# Tuning a minibinder against a bacterial HEPN domain protein

The starting design is a helical minibinder of 69 residues, set against a bacterial HEPN domain-containing protein.

Target sequence: MIPLVELDKIARARLEDAETLFAAGRFDGATYVCGYAVEVALKARICRTLNWPEFPSTGVEFQAYRSFQTHELDVLLRLSGQEPRVKENHFTLWNAVANWKAESRYNVIGTAQPGNSGAMIQATEALLAVL

Starting binder: QRRRLRETQEEFGSILSYFFESGDPFETILDEVFDYGLYNAFRDYFTKDEFRDWVRTEFERYQRYRRRQ

Predicted starting complex, target first:
């Protein structure tokens, strides 16, 4: 189980990792890691909405929380209680990250374009401020 | 107070809609809702019976919405 305060730290650290990779011209890695910043931020929001002090982090821990064992950002957004607000008030930000999949770790090198990677990172920074 | 309760209910409406889409009977969904500790967000506002009644109301609203689709 991961405490809420650690989830907030991890989300920020993954965003900073993405920014560092982007500055180094590593756009595939930047995009991949950036998606996890969003995922972890949504898990922190789930904890805040449900009054959970911590979130499952291992396969054993997820046995009692099967509905929450996912990398799908749309599912996590719904389970966070924030889907209506985010899609009404921050739709452009959400669209910049919504297509991210954990399977992007297998994308052909060079798939991530610099402009799209930068836009996703900027949207993620803004989303972390409103989630 | 009433504003915080209403905001919490709106957030939970989004959450509950996800569980309602499962197609499970209401009592099965209600068991999951309690097992996940979702009542904890409402214990300052509702007894467990009041919370159950509210979840039932939301489920019935969801069922009416589904029939129109």
């Amino acid at each position: 189980m991961i405490p809420l305060v650690e989830l907030d730290k991890i989300a920020r650290a993954r965003l900073e990792d993405a920014e560092t990779l982007f500055a180094a011209g590593r756009f595939d890695g930047a995009t991949y890691v950036c998606g996890y910043a969003v995922e972890v931020a949504l898990k922190a929001r789930i904890c805040r909405t449900l009054n959970w002090p911590e979130f499952p982090s291992t396969g054993v821990e997820f046995q009692a929380y099967r509905s929450f064992q996912t990398h799908e950002l749309d599912v996590l957004l719904r389970l966070s209680g924030q889907e209506p607000r985010v899609k009404e008030n921050h739709f452009t930000l959400w669209n910049a990250v919504a297509n991210w999949k954990a399977e992007s770790r297998y994308n052909v090198i060079g798939t991530a374009q610099p402009g799209n990677s930068g836009a996703m990172i900027q949207a993620t920074e803004a989303l972390l401020a409103v989630l | 107070q009433r504003r915080r309760l209403r905001e919490t209910q709106e957030e939970f409406g989004s959450i509950l809609s996800y569980f309602f889409e499962s197609g499970d009977p209401f009592e099965t969904i209600l068991d999951e809702v309690f097992d996940y500790g979702l009542y904890n967000a409402f214990r300052d506002y509702f007894t467990k019976d009041e919370f159950r009644d509210w979840v039932r109301t939301e489920f019935e609203r969801y069922q009416r919405y589904r029939r129109r689709q």

The binder's first helix supplies most of the interface. Its Glu11 and Phe12 lie by target Thr49, while Ser14, Ile15, Ser17, Tyr18 and Glu21 follow the target stretch from Val75 to Pro84. Binder Phe19 and Tyr36 meet target Ser67 and Phe68, and binder Leu38 rests on target Leu50.

Every structure and outcome here comes from computation, not experiment. Mutations are always in the binder, and each mutant is built on and compared with the running best.

## Mutant 1

Serine 17 to arginine has an unfavorable predicted effect on binding. Ser17 hydrogen-bonds to target Arg78, so the mutation puts a long, positive side chain beside another positive charge. Repulsion is a reasonable guess, though the mutant cannot be placed reliably enough to check.

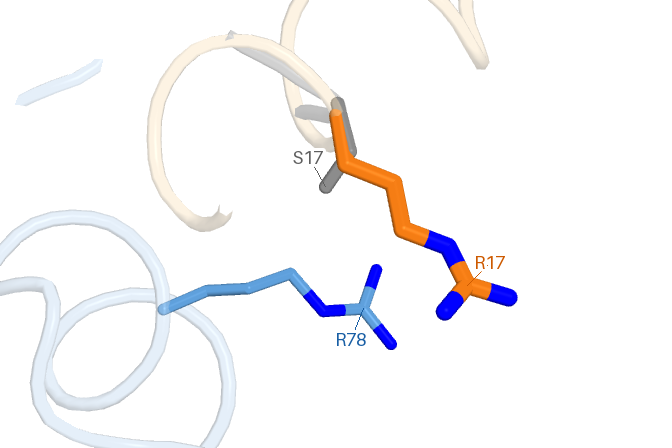
Serine 17 to arginine beside target Arg78, with the old side chain gray, the new one orange and target residues blue. Each close-up shows one of several predicted models, with close polar atoms joined by dashes; the text goes by what most predictions agree on, which may be fewer bonds.

## Mutant 2

After serine 14 to asparagine and isoleucine 15 to valine, the modelled interface is less stable. Ser14 bonds to the backbone of target Arg78, and Ile15 lies against target Leu79 and Gly81. One side chain grows as its neighbor shrinks, but with the binding mode uncertain, neither can be singled out.

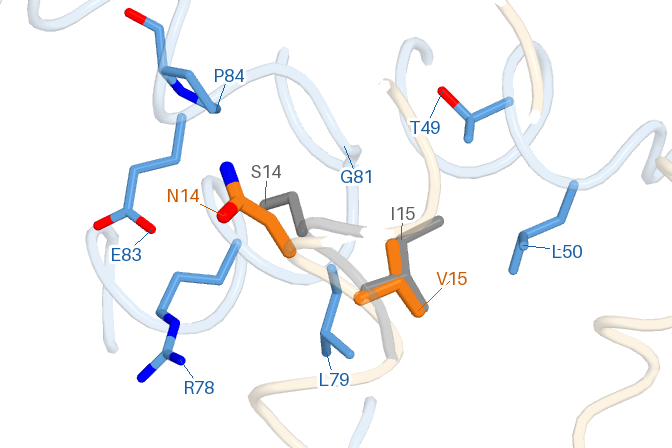
Serine 14 to asparagine and isoleucine 15 to valine, near target Arg78, Leu79, Gly81 and Pro84.

## Mutant 3

With glutamate 11 to arginine, phenylalanine 12 to tryptophan and glycine 37 to serine, predicted affinity turns out lower. Glu11 hydrogen-bonds to target Gln82, Phe12 covers target Thr49 and Leu50, and Gly37 only grazes Leu50. Each replacement is bigger, so crowding is possible, but no dependable arrangement emerges to show it.

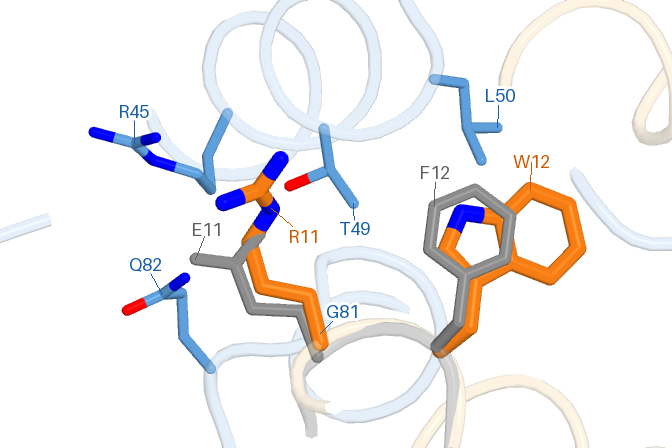
Glutamate 11 to arginine and phenylalanine 12 to tryptophan, near target Arg45, Thr49, Leu50 and Gln82.

## Mutant 4

For the binder carrying glutamate 11 to phenylalanine and glutamate 21 to tyrosine, computed association is strongly disfavored relative to the running best. Phenylalanine cannot make Glu11's hydrogen bond to target Gln82, and tyrosine cannot replace Glu21's salt bridge with target Arg78. Either loss could matter, and the mutant's placement is unresolved.

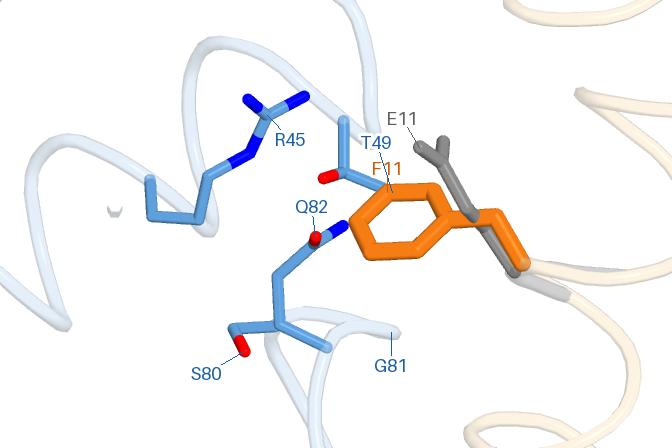
Glutamate 11 to phenylalanine, laid onto the earlier design's pose, near target Thr49, Gly81 and Gln82.

## Mutant 5

Serine 17 to threonine with alanine 41 to leucine is predicted to hinder binding. Threonine keeps the hydroxyl that Ser17 offers target Arg78 but adds a methyl branch. Leucine adds bulk where Ala41 just brushes target Thr49 and Asn51. Either spot may be short of room, although the model gives no trustworthy geometry.

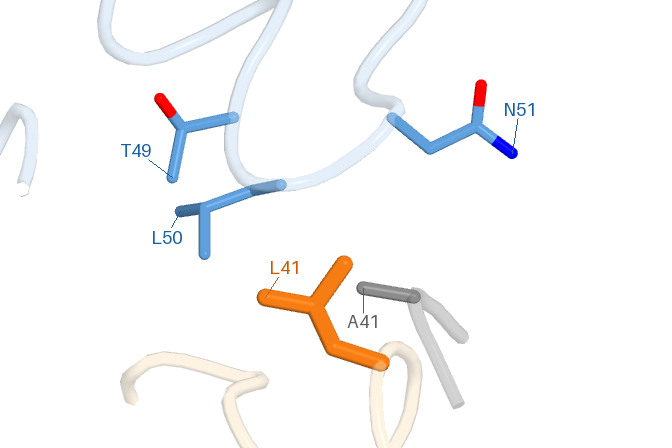
Alanine 41 to leucine beside target Thr49, Leu50 and Asn51.

## Mutant 6

Arginine 3 to glutamate with glutamate 11 to asparagine has a strongly favorable predicted effect. Position 3 has no lasting target contact either way. Asn11 only skims target Thr49, Gly81 and Gln82, where Glu11 was more closely engaged. Elsewhere, binder Ser14 shifts its packing from target Gly81 to Arg78, Tyr36 gains a bond to the target's Ser67 backbone, and Ala41 meets target Leu50.

A shorter, neutral residue at 11 may let the binder settle better, but the charge reversal at 3 could also contribute. Both mutations carry forward.

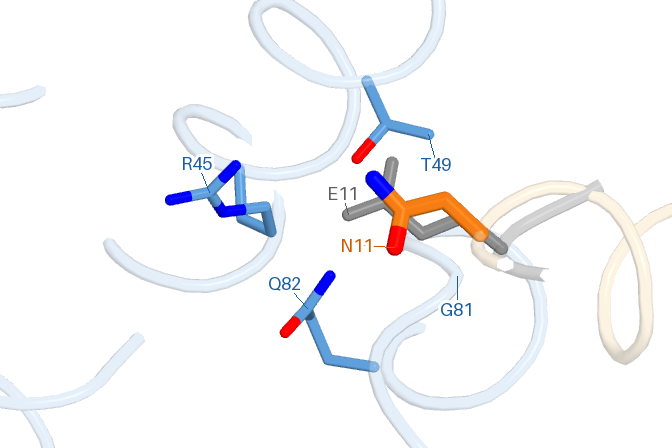
Glutamate 11 to asparagine near target Arg45, Thr49, Gly81 and Gln82.

## Mutant 7

The interface after serine 14 to asparagine, now on its own, is predicted to be far less stable. Ser14 sits against target Arg78 and bonds to its backbone. In this version of the binder, the longer amide may not fit the hydroxyl's place, though no reliable complex is available to confirm that.

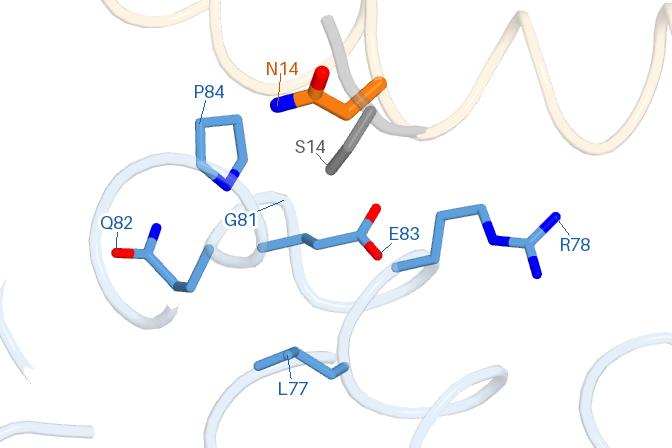
Serine 14 to asparagine near target Arg78, Gly81 and Pro84.

## Mutant 8

Computed affinity following phenylalanine 12 to valine is much lower. The Phe12 ring lies on target Thr49 and Leu50, and valine has less reach and less nonpolar surface. The present arrangement may depend on that packing, since the mutant finds no convincing position on the target.

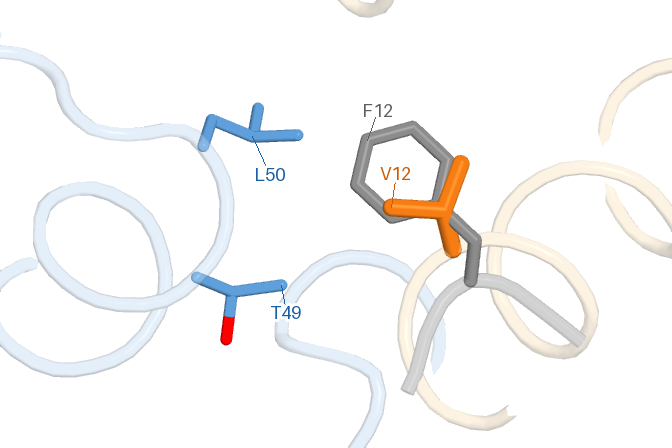
Phenylalanine 12 to valine beside target Thr49 and Leu50.

## Mutant 9

With tyrosine 36 to glutamate, modelled association is favored over the running best. Glu36 keeps the tyrosine's packing on target Tyr65, Ser67 and Phe68 and its hydrogen bonding to Ser67, and adds a bond to the target's Arg66 backbone. A carboxylate is well suited to accepting bonds from backbone NH groups and a serine hydroxyl, which probably explains the gain.

The surroundings adjust too. Binder Gly37 bonds through its backbone to target Trp52, Tyr18 reaches target Ser67, and Leu38 moves from target Leu50 to Phe68. Binder Phe12 leaves target Thr49, and Phe19 leaves target Leu79. Glu36 joins the running best.

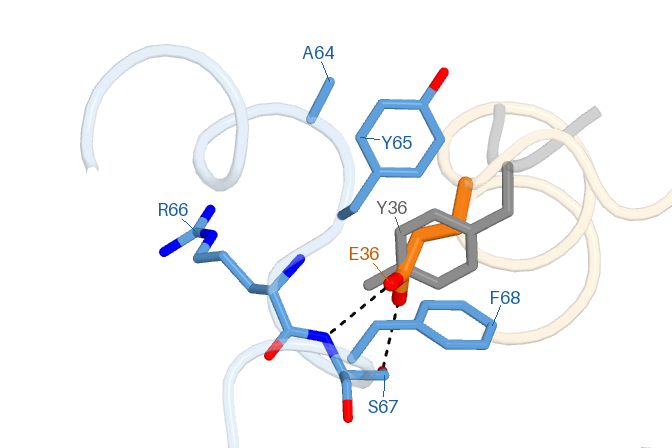
Tyrosine 36 to glutamate beside target Tyr65, Arg66, Ser67 and Phe68.

## Mutant 10

Placed together in the running best, phenylalanine 12 to valine and serine 14 to asparagine appear favorable to predicted binding. Val12 has only a glancing contact with target Thr49 and Leu50, but binder Ile15 and Leu38 now cover Leu50. Asn14 bonds to the backbone of target Gly81 instead of Arg78 and rests on Gly81 and Pro84. Binder Ile15 also reaches target Ser80, while Tyr18 leaves target Ser67.

Each mutation alone was a large predicted setback before Glu36 arrived. They may compensate for each other, or Glu36 may have changed what the first helix tolerates; these mutants cannot tell us which. Both are kept.

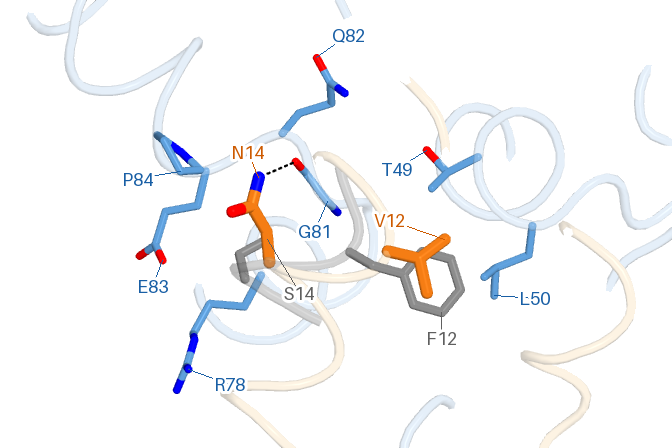
Phenylalanine 12 to valine and serine 14 to asparagine, near target Thr49, Leu50, Gly81 and Pro84.

## Mutant 11

Asparagine 14 to methionine with isoleucine 15 to glycine has a strongly unfavorable computed effect. Methionine lacks the amide that bonds to the target's Gly81 backbone. Glycine removes the side chain lying across target Leu50 and Leu79 to Gly81, and tends to loosen helices. Any of these could explain why the binder's position becomes uncertain.

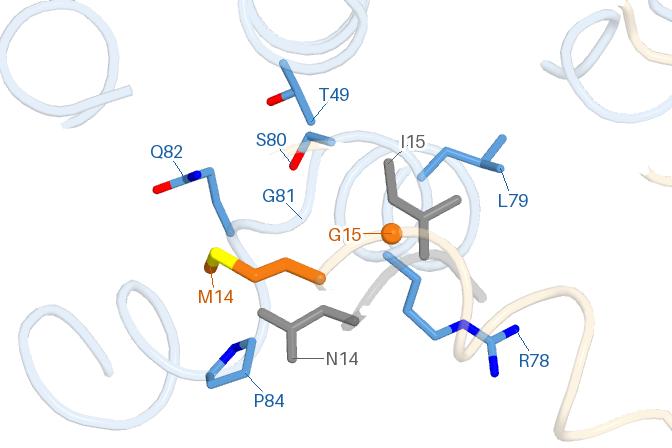
Asparagine 14 to methionine and isoleucine 15 to glycine, near target Leu79, Ser80, Gly81 and Pro84.

## Mutant 12

After isoleucine 15 to valine, glutamate 32 to arginine and glutamate 60 to aspartate, the predicted interface is more stable. Val15 keeps target Leu79 but gives up Leu50, Ser80 and Gly81. Arg32 hydrogen-bonds to target Ser67, where Glu32 had no steady partner, and position 60 remains outside the interface.

The long arginine's new bond is an appealing explanation, but nothing isolates it. Val15, also part of mutant 2, is at least tolerated in this setting. All three mutations carry forward.

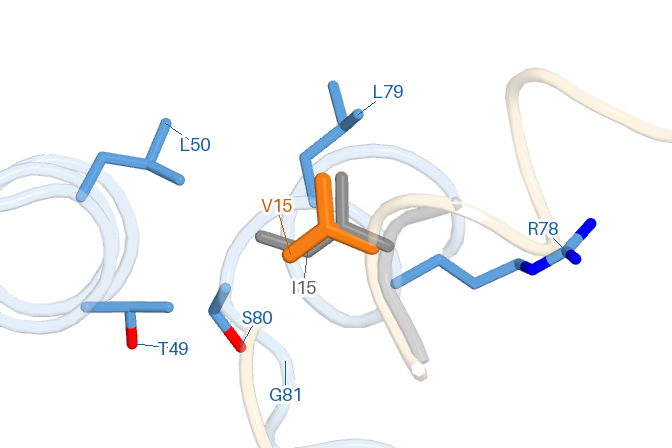
Isoleucine 15 to valine near target Leu50, Leu79, Ser80 and Gly81.

## Mutant 13

Predicted affinity following threonine 28 to valine and tyrosine 45 to glutamate is essentially unchanged. Neither position, in the second helix and a loop respectively, holds a contact with the target before or after, which fits the result. The running best stays as it is.

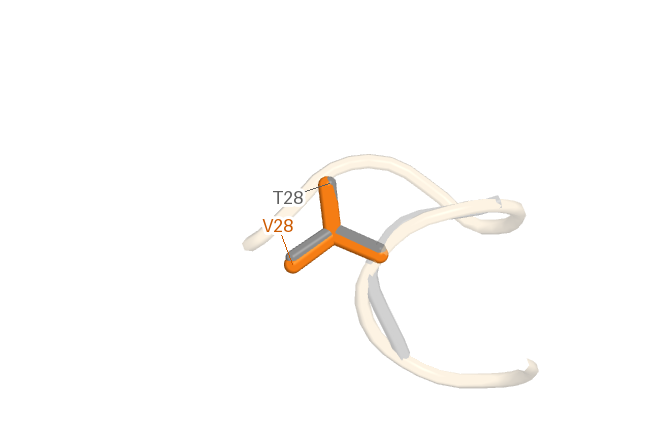
Threonine 28 to valine, with no target residue close enough to draw.

## Mutant 14

For the binder carrying phenylalanine 19 to methionine, glutamate 36 to glycine and glycine 37 to serine, computed association is heavily disfavored. Met19 contacts target Phe68 instead of Ser67, and Ser37 keeps the backbone bond to target Trp52 while adding some packing there. Gly36, however, loses the hydrogen bonds to target Arg66 and Ser67. Binder Ser17 and Arg32 also lose their bonds to target Arg78 and Ser67. The missing carboxylate is my main suspect, though the other mutations may share the blame.

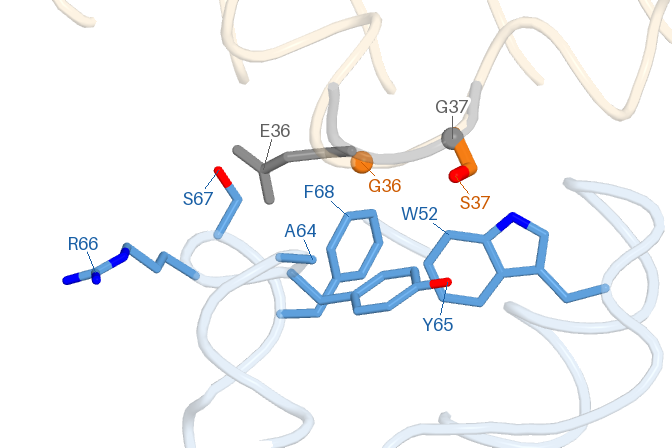
Glutamate 36 to glycine and glycine 37 to serine, near target Trp52, Tyr65, Arg66 and Ser67.

## Mutant 15

Aspartate 35 to alanine with arginine 67 to alanine seems inconsequential for predicted binding. Position 35 only brushes target Ala64 with either side chain, and binder position 67, in the last helix, has no persistent target contact. Neither charge appears to do much at the interface, and the mutations are not kept.

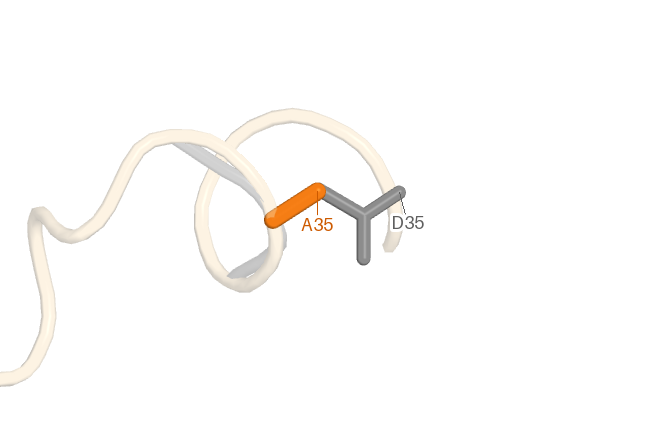
Aspartate 35 to alanine, with no target residue near enough to show.

## Mutant 16

Phenylalanine 19 to tyrosine, glutamate 36 to tyrosine and asparagine 40 to glutamine together have a strongly unfavorable predicted effect. Tyr19 gains a hydrogen bond to target Ser67 and packing on Leu79, and Gln40 engages target Asn51 more than Asn40 does. Tyr36 still bonds to the Ser67 side chain and makes a backbone bond to target Trp52, but lacks glutamate's bonds to the Arg66 and Ser67 backbone. Binder Arg32, Gly37 and Leu38 lose their holds on target Ser67, Trp52 and Phe68, respectively.

The new contacts apparently do not make up for the disrupted ones. This agrees with mutant 9's preference for glutamate, without isolating position 36.

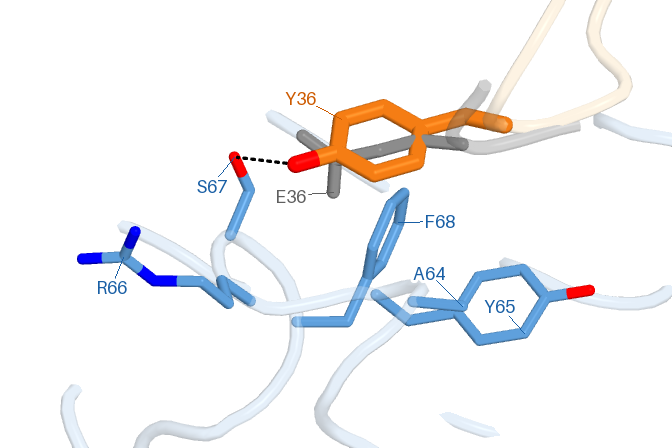
Glutamate 36 to tyrosine beside target Ala64, Tyr65, Arg66, Ser67 and Phe68.

## Mutant 17

With aspartate 35 to alanine alone, the modelled interface is about as stable as before. Both side chains make only marginal contact with target Ala64. This suggests that mutant 15's result was not two opposing effects cancelling out. Asp35 stays.

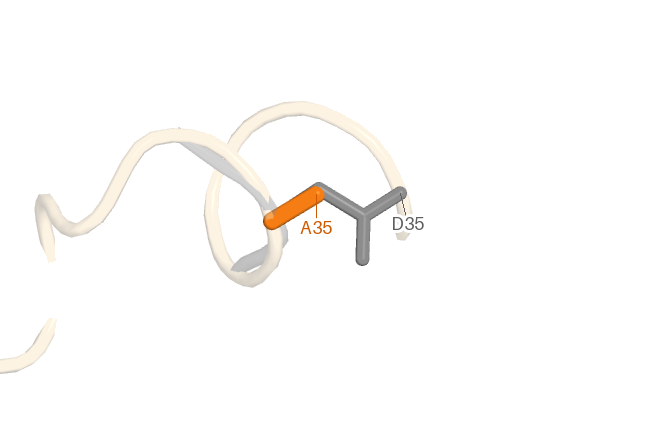
Aspartate 35 to alanine, with no target residue within drawing range.

## The best design and what the target wants

The overall best is mutant 12, which has a confidently modelled interface and far better predicted binding than the start. It carries Glu3, Asn11, Val12, Asn14, Val15, Arg32, Glu36 and Asp60.

Final binder: QRERLRETQENVGNVLSYFFESGDPFETILDRVFDEGLYNAFRDYFTKDEFRDWVRTEFDRYQRYRRRQ

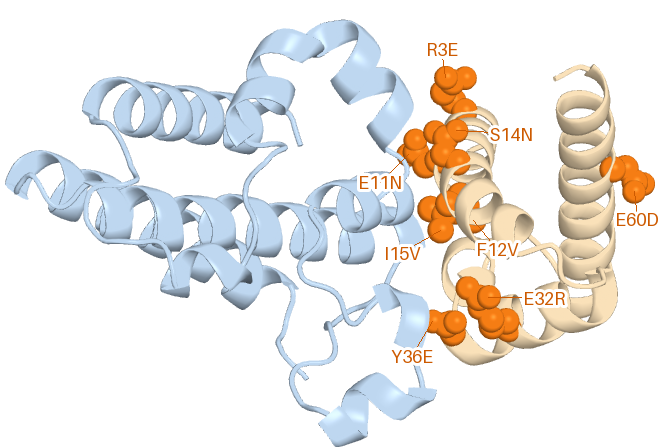
The final complex, with the target pale blue, the binder pale orange and side chains that differ from the start as orange spheres.

The predictions favor polar partners around target Arg66 and Ser67. Glutamate at binder position 36 has the clearest support, with Arg32 and Phe19 also meeting Ser67. Just beyond, binder Gly37, Asn40 and Ala41 form bonds involving backbone atoms with target Trp52, Asn51 and Leu50, while Leu38 supplies nonpolar cover for Leu50 and Phe68.

Along the first helix, they favor a small hydroxyl at 17 and an acid at 21 for target Arg78, plus an aromatic at 18 over target Val75, Arg78 and Leu79, though Tyr18 is never varied. Compact residues suit the rest: Asn11 bonds to target Gln82, Asn14 to the Gly81 backbone, and Val15 rests on Leu79. Positions 12, 14 and 15 depend on context and are best tested together.

The predictions argue against arginine at 17 and, less directly because they come in combinations, against bulky residues at 11, glycine at 15, and giving up Glu21 or Glu36. The substitutions tried at binder positions 28, 35, 45 and 67 make little computed difference.